Mutating a minibinder against an ASCH domain protein

How does a small helical protein hold a surface where greasy side chains lie right beside charges and exposed backbone? Covering nonpolar groups releases ordered water, but any polar group buried along with them needs a new partner. That is the problem posed by this site on an ASCH domain-containing protein from a termite gut metagenome, whose sequence here may be just one domain of the protein.

Target sequence: MFMDAIGWNIKIKFKPNLLKQLFMIVVITLSKTFFTGHSRHCESTMFREKVLEGIKIHTCRQNYEYWKCKIKRLKEVGGVLSIRQWSGKPFYSKQEIITEVPADVVGIQMLSLWKNFEYAVVGCWKVITPVELALNDGLLLEDYQAWFAPVLKKNKEEVIHFALIHFTDFRY

Starting binder, 75 residues: QSFFGFSPEELLEAAKEMHEMSAEEFAKFAKENSNEGFEDALSRLLAFAQENGLSDSPGFEAAREYAEKLKAENQ

Co-folded model of the target and the binder:
């Protein structure tokens, strides 16, 4: 089927940088199971299902400044956040797409956690309940704590800043 | 299915843009826009272009070679 030149010209007028947008993909992989050092080691996280059901609405990553820059670039270009899982062993299997989130929905907030989980602070000022934080990440509170305890214990500083990367328009 | 947030018309526009690239222009595009998702996005565009009769061009020939190189590196 041949495309009408008039129709093509109209598309060009309204969609500059379309090829660049199509290739602006930020990938986030979610674990299928709890890692070896977790109390629920080898159990399914159910993260795929929780993302698709709107239960897991964000993820927490180290290196806030790195993610802030990546998300800023994503939103400037207008690409997508691609949420994926490894089909098998990480780095040795195909990635499977769970869902893709348009850049205008994606968000990022700084999360500050103290070593013993005394406080959860968003944006350097807003104290939130650790239960709410964990549930929105798709975990029971104790599972969330077990997930991040090794990172917090290993760090020399009392507080660690994380990137909360939002899959929905929810913000704290 | 289709790319999230892109209509078939938008995909056709993107395919025509790549169709008009030289091999050198594609190499520059790939270098400047490479990321973890690049191979997957390229594979999807290549499939779409083939379905629409646009894949026979220097740009898409270079794109196919690049995609095969990326697959070999991940083995």
């Amino acid at each position: 089927m041949f495309m009408d030149a008039i129709g093509w010209n109209i598309k060009i007028k309204f969609k500059p940088n379309l090829l660049k947008q199509l290739f602006m993909i930020v990938v986030i992989t979610l674990s299928k199971t709890f890692f070896t050092g977790h109390s629920r080691h080898c159990e399914s996280t159910m993260f795929r299902e929780k993302v698709l059901e709107g239960i897991k609405i964000h993820t927490c990553r180290q290196n806030y400044e790195y993610w802030k820059c990546k998300i800023k670039r994503l939103k400037e270009v207008g690409g997508v956040l691609s949420i994926r899982q490894w089909s098998g062993k990480p780095f040795y299997s195909k990635q499977e797409i769970i869902t893709e989130v348009p850049a205008d929905v994606v968000g990022i907030q700084m999360l500050s956690l103290w070593k013993n989980f005394e406080y959860a602070v968003v944006g350097c000022w807003k104290v939130i309940t650790p239960v709410e934080l964990a549930l929105n990440d798709g975990l029971l509170l104790e599972d969330y704590q077990a997930w991040f305890a090794p990172v917090l214990k290993k760090n020399k500083e009392e507080v660690i800043h994380f990137a909360l990367i939002h899959f929905t328009d929810f913000r704290y | 299915q289709s790319f999230f947030g892109f209509s078939p018309e938008e995909l056709l526009e993107a395919a025509k843009e790549m169709h008009e690239m030289s091999a050198e222009e594609f190499a520059k595009f790939a270098k400047e826009n490479s990321n973890e998702g690049f191979e997957d996005a390229l594979s999807r565009l290549l499939a779409f272009a083939q379905e629409n009769g646009l894949s026979d061009s220097p740009g898409f020939e270079a794109a196919r070679e690049y995609a095969e190189k990326l697959k070999a590196e991940n083995q």

On the target, a helix presents L18, L19, L22 and F23, and nearby strands mix nonpolar V27, V80 and I97 with charged R84 and E100. The binder meets them with its N-terminal loop, three helices and a connecting loop. Every structure and effect on binding described here comes from a model's predictions, with nothing measured. Each round tests one mutation against the baseline, the best design so far.

Round 1 tests N35L in the loop between the binder's second and third helices, where N35 hydrogen bonds to the backbone of target F23. The mutant comes out far behind in the prediction and is dropped. The model cannot place it on the target with confidence. Leucine is close to asparagine in size but has no polar side-chain atoms, so losing that hydrogen bond is the likely cause.

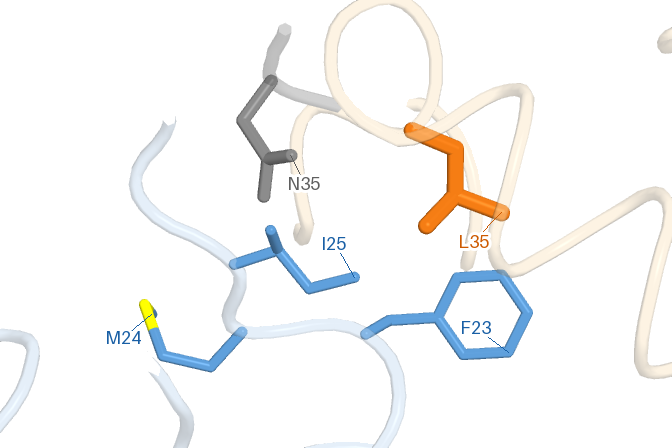
N35L, overlaid on the earlier pose near target F23, M24 and I25, with the old side chain gray, the new one orange and target residues blue. In every panel, a dashed line is a polar contact in that particular model; only those that persist from model to model count as bonds in the text.

Round 2 makes G5V in the binder's N-terminal loop, where the glycine has no consistent contact with the target. The result is a better predicted binder, and V5 enters the baseline. The valine rests against target V80, E100 and P102, while binder F4 gives up its contact with P102. A branched nonpolar side chain probably covers surface that glycine leaves open, and it may also stiffen the loop.

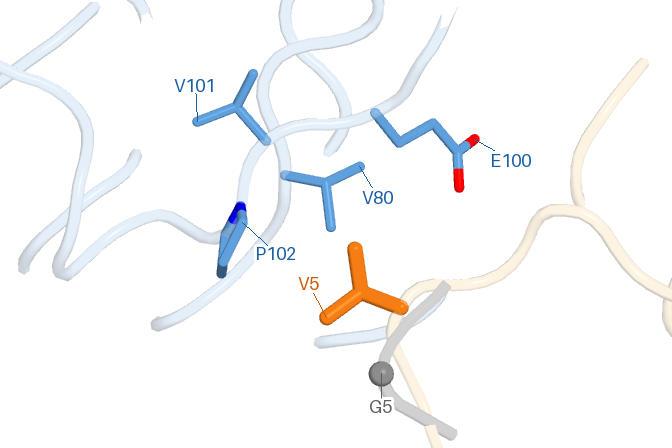
G5V with target V80, E100, V101 and P102.

Round 3 tries N33A in the binder's second helix, where N33 only grazes target K20 and F23. The predicted loss is large, so N33 stays. No reliable complex emerges, and such light contacts do not explain why. The asparagine may help shape the end of its helix and the loop that follows.

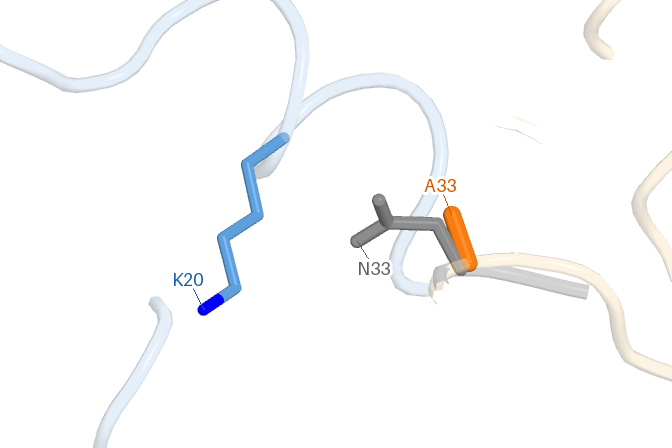
N33A, overlaid on the earlier pose beside target K20.

Round 4 introduces L45Q in the binder's third helix, replacing a leucine that lies against target L22 and F23. The calculation strongly disfavors it, and the baseline is unchanged. The mutant's position on the target is uncertain. Glutamine would put an amide among nonpolar side chains, probably giving up its bonds to water with nothing to replace them.

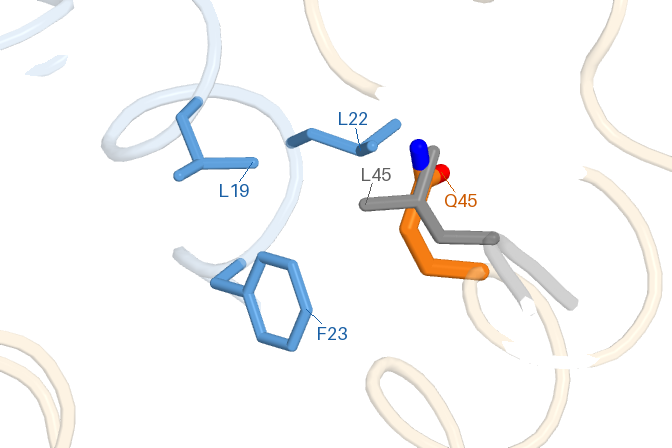
L45Q with target L19, L22 and F23.

Round 5 makes E10Q in the binder's first helix, where the glutamate touches target L18. By the model, this version is more likely to bind, and it becomes the baseline. Q10 touches the same leucine, so no new contact accounts for the gain. The mutation removes a charge while keeping nearly the same shape, and a neutral amide may be easier to hold beside a nonpolar patch.

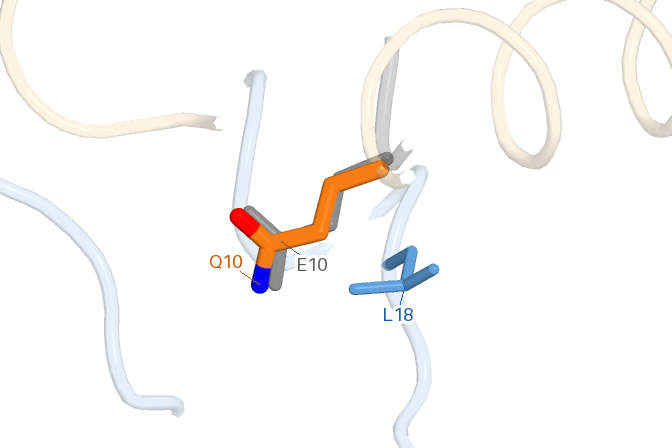
E10Q beside target L18.

Round 6 tests N35R, replacing the binder asparagine that hydrogen bonds to the backbone of target F23. It comes out ahead in the prediction and is carried forward. Arginine keeps the hydrogen bond, and elsewhere binder F4 gains contact with target I97 and binder A14 with target L18. Unlike the leucine tried here, arginine can donate hydrogen bonds, and its longer reach may let the binder settle more closely.

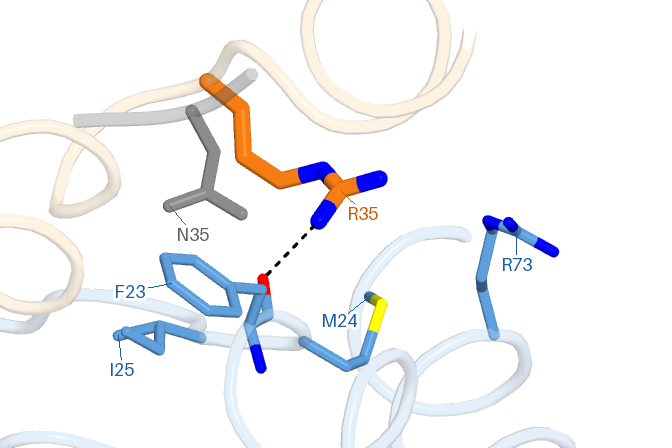
N35R with target F23, M24, I25 and R73.

Round 7 tries D40Q in the binder's third helix, where the aspartate forms a salt bridge with target R84. The mutant is a much poorer predicted binder, so D40 is retained. Glutamine still hydrogen bonds to R84 and also touches target I97, but binder F3 loses target L22, and binder F4 loses target I97 and T99. A neutral hydrogen bond seems a poor substitute for the charge pair, and the longer side chain may also displace the N-terminal loop.

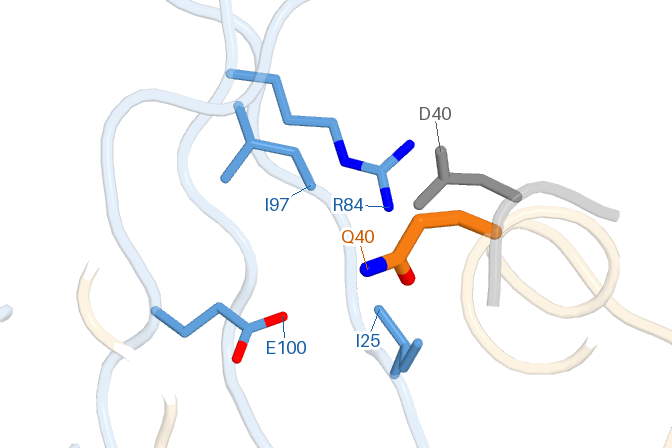
D40Q with target I25, R84, I97 and E100.

Round 8 makes S2M near the binder's N-terminus, where the serine has no lasting contact with the target. This gives a predicted gain, and M2 joins the baseline. The methionine has no steady partner on the target either, so the contacts leave the gain unexplained. An indirect effect on the loop is possible.

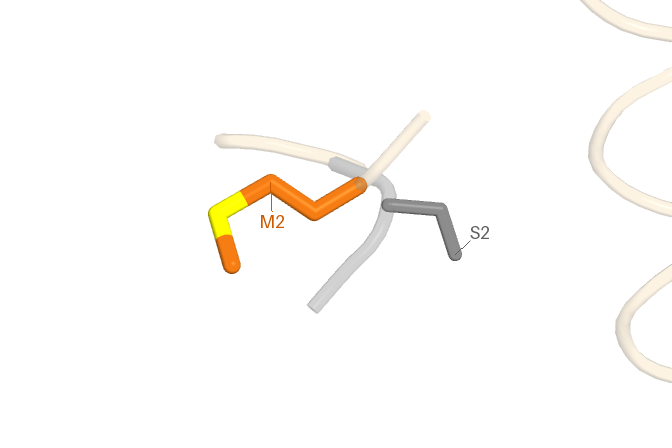
S2M, with no target residue close enough to be drawn.

Round 9 introduces E17K in the binder's first helix. The glutamate touches target L19 and hydrogen bonds to the backbone of target L18 and L19. The lysine version is far less likely to bind, by the model, and is set aside. It finds no dependable docking position. Backbone NH groups at the start of a helix lack partners within that helix, and a carboxylate is well suited to cap them. E17 probably does this for the target, which a positively charged donor like lysine cannot do.

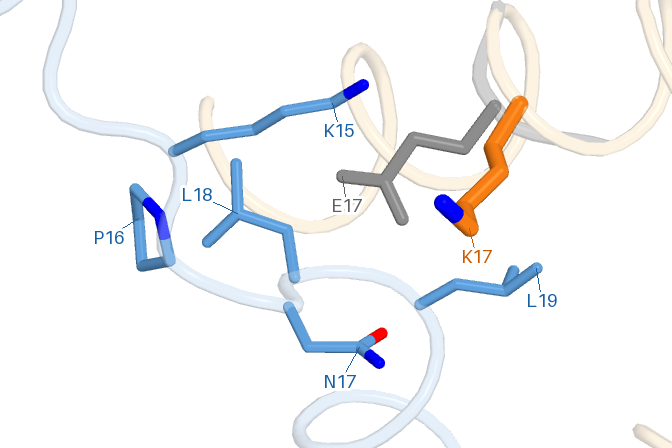
E17K, overlaid on the earlier pose near target K15, P16, N17, L18 and L19.

Round 10 tests F6I in the binder's N-terminal loop, where the phenylalanine nestles among target Q21, L22 and V80. The mutant falls far behind in the prediction, and F6 stays. The model no longer settles on a trustworthy complex. Both residues are hydrophobic, so size and shape are the likely issue: isoleucine branches close to the backbone and may not span the space that a flat ring fills.

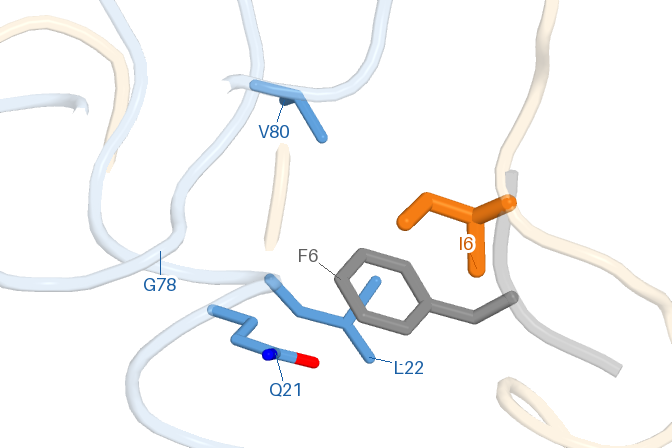
F6I with target Q21, L22, G78 and V80.

Round 11 tries A14H in the binder's first helix, where the alanine's methyl group meets target L18 and L19. It is heavily disfavored by the calculation and is discarded. No convincing binding arrangement appears. Alanine lets two helices approach closely, and a bulky, polar imidazole ring probably has no room between them.

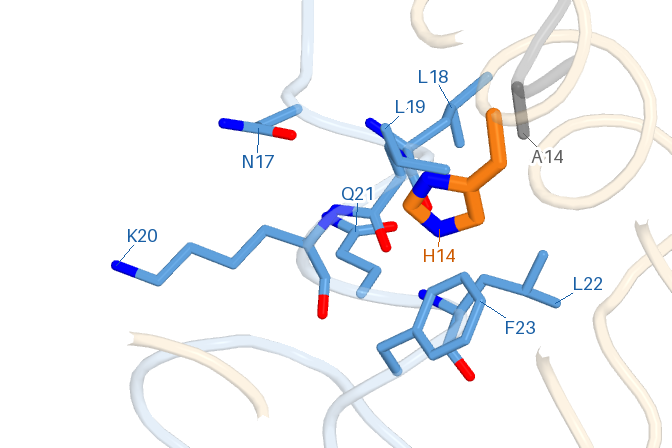
A14H, overlaid on the earlier pose beside target residues N17 through F23.

Round 12 makes F4Y in the binder's N-terminal loop, where the ring lies across target I97, T99 and E100. The prediction is essentially unchanged, and the baseline keeps F4. Tyrosine touches the same residues. Its added hydroxyl presumably stays exposed to water, with little cost or benefit.

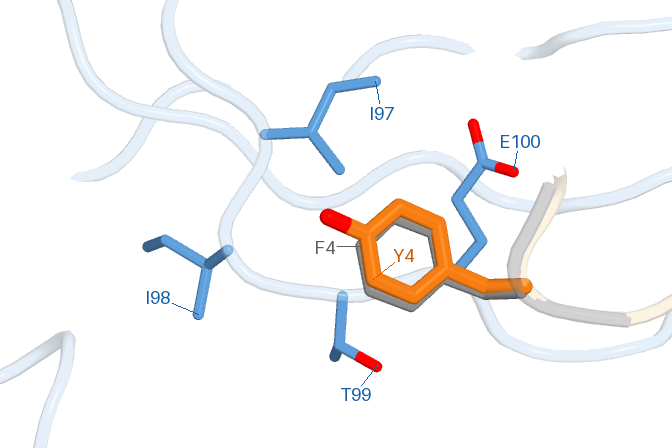
F4Y with target I97, I98, T99 and E100.

Round 13 tests L45F, changing the binder leucine that contacts target L22 and F23. The calculation favors it, and F45 goes into the baseline. The ring keeps those contacts and reaches target L19 too. Elsewhere, binder E17 gains contact with target L18 and binder F29 with target K20, while binder R44 loses its salt bridge to target E100. Taken with L45Q, this suggests that the position rewards nonpolar bulk, enough to outweigh that lost charge pair.

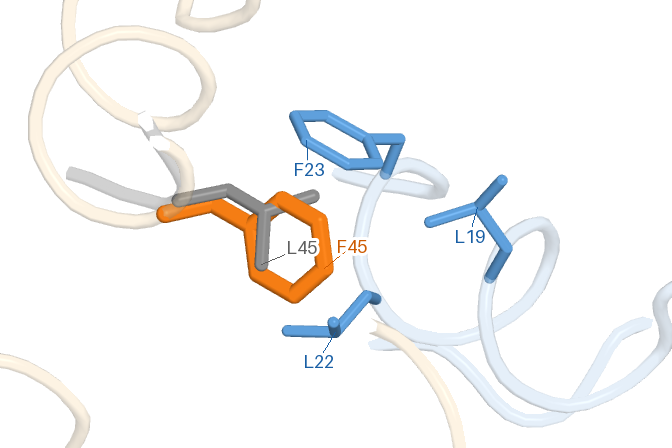
L45F with target L19, L22 and F23.

Round 14 introduces F4L, replacing the binder ring that covers target I97, T99 and E100. The two designs come out about level in the prediction, so F4 remains. Leucine holds on to T99 and E100 but no longer reaches I97. Since tyrosine is also tolerated, this position appears to accept various sizable side chains, aromatic or otherwise.

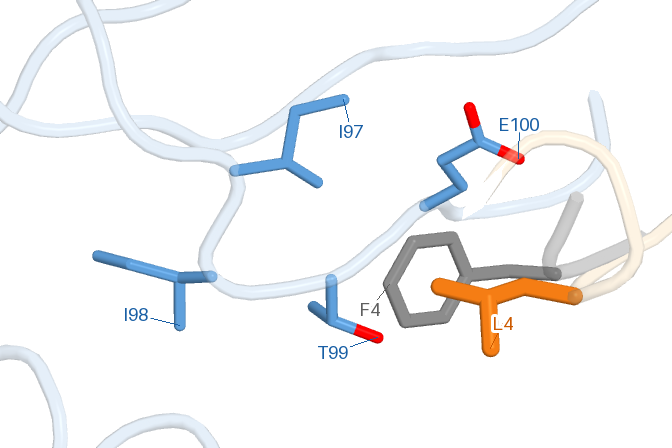
F4L with target I97, I98, T99 and E100.

Round 15 makes Q10E, restoring the starting residue where the binder's glutamine now only brushes target L18. A large predicted loss follows, and Q10 is kept. The model cannot dock this mutant confidently. The direction agrees with round 5, again suggesting that a negative charge is unwelcome here, but so faint a contact does not explain the size. Earlier designs do dock with E10, so its cost seems to depend on the rest of the sequence.

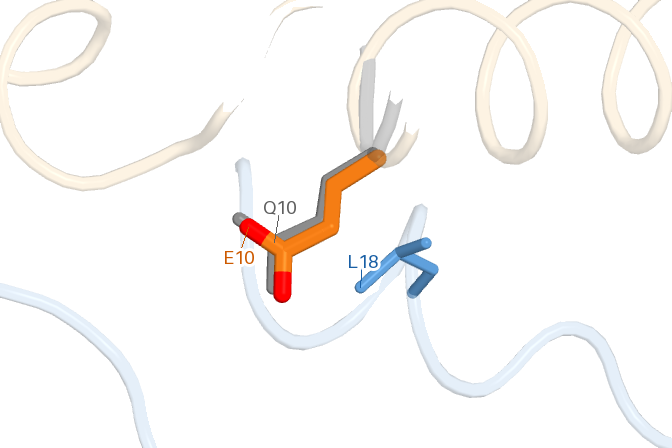
Q10E, overlaid on the earlier pose beside target L18.

Round 16 tries A14V, at the binder alanine facing target L18 and L19. The mutant is a poorer predicted binder, and A14 stays. Valine keeps those contacts and adds target L22, but binder E17 loses its contact with target L18 and its hydrogen bonds to the backbone of L18 and L19. The extra bulk probably nudges the helices apart, a milder form of the crowding inferred for histidine. A new contact can cost a more valuable one nearby.

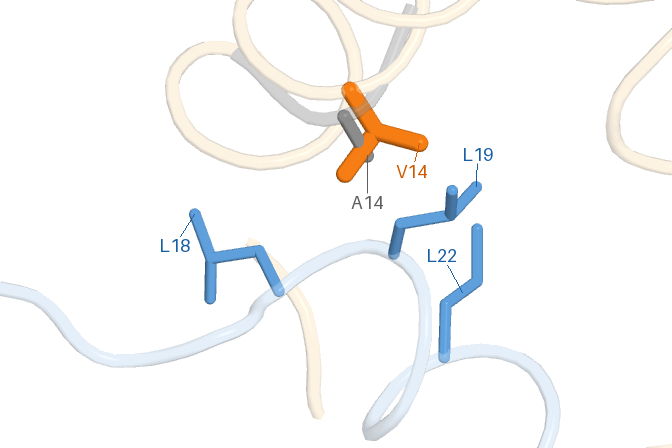
A14V with target L18, L19 and L22.

Round 17 tests R35F. The binder's arginine hydrogen bonds to the backbone of target F23, leans on target M24 and sits near the like charge of target R73. The mutant comes out far behind in the prediction, so R35 is retained. Phenylalanine keeps only the M24 contact, and binder E17 loses its backbone hydrogen bonds and its contact with target L18. Binder N33 now touches target K20, binder A41 touches target I25, and binder E36 forms a salt bridge with target K70, which suggests that the binder has shifted. As with leucine, the likely problem is a side chain that cannot hydrogen bond, even though it removes the repulsion from R73.

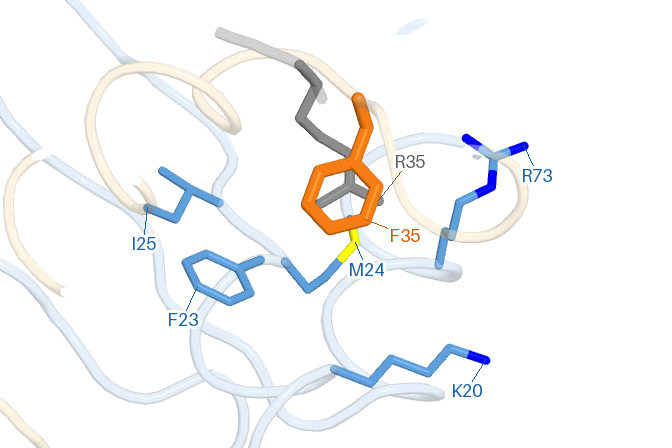
R35F with target K20, F23, M24, I25 and R73.

Round 18 makes E36R in the same binder loop, where the glutamate touches target V27 and hydrogen bonds to target Q95. By the model, the mutant is much less likely to bind, and E36 stays. Arginine still touches V27, but the bond to Q95 is gone. That loss may matter, as may placing another positive charge beside binder R35, near a target surface that already carries lysine and arginine.

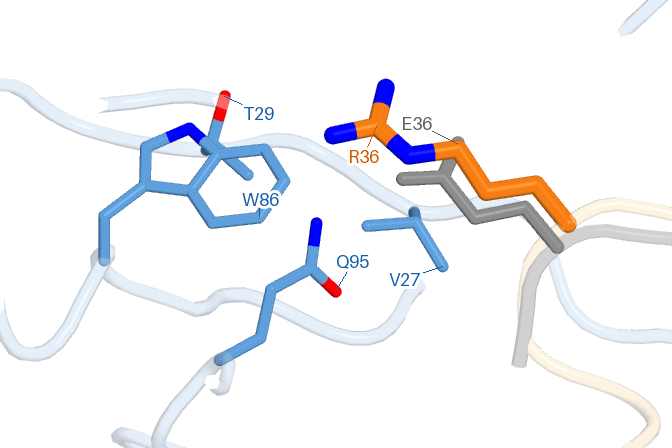
E36R with target V27, T29, W86 and Q95.

The best design overall is the baseline set in round 13. It carries S2M, G5V, E10Q, N35R and L45F, and is a far better predicted binder than the start, with a confidently modelled interface.

Final binder: QMFFVFSPEQLLEAAKEMHEMSAEEFAKFAKENSREGFEDALSRFLAFAQENGLSDSPGFEAAREYAEKLKAENQ

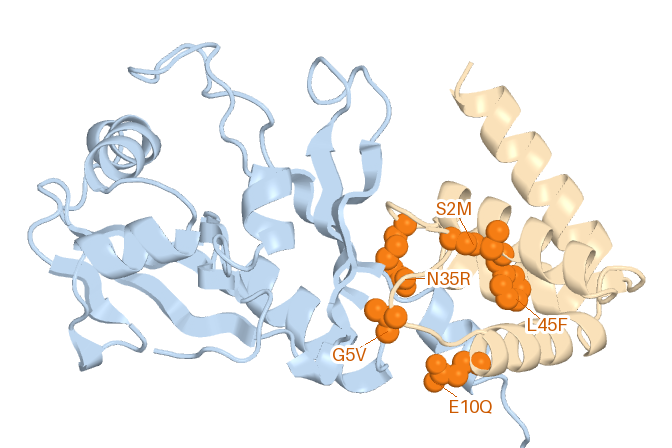
The whole final complex, with the target pale blue, the binder pale orange and side chains that differ from the start as orange spheres.

For this target, the predictions favor a close nonpolar cover over L18, L19, L22 and F23, extending to V80 and P102. On the binder, that means a large hydrophobic residue at 45, with phenylalanine the best tried, an aromatic ring at 6, valine over glycine at 5 and a small alanine at 14. Position 4 is forgiving, accepting phenylalanine, tyrosine or leucine. Binder F29, F38, A41 and L42 also surround target F23, though they go untested.

Around that core, the predictions favor matched polar partners: binder E17 for the backbone of target L18 and L19, a hydrogen bond donor at 35, preferably arginine, for the backbone of target F23, binder D40 for target R84, and binder E36 for target Q95. They also prefer Q10, N33 and M2 on the binder, for reasons the contacts leave unclear. They disfavor added bulk at 14, isoleucine at 6, a polar side chain at 45, a purely nonpolar one at 35, a negative charge at 10, a neutral amide at 40, and charge reversal at 17 or 36.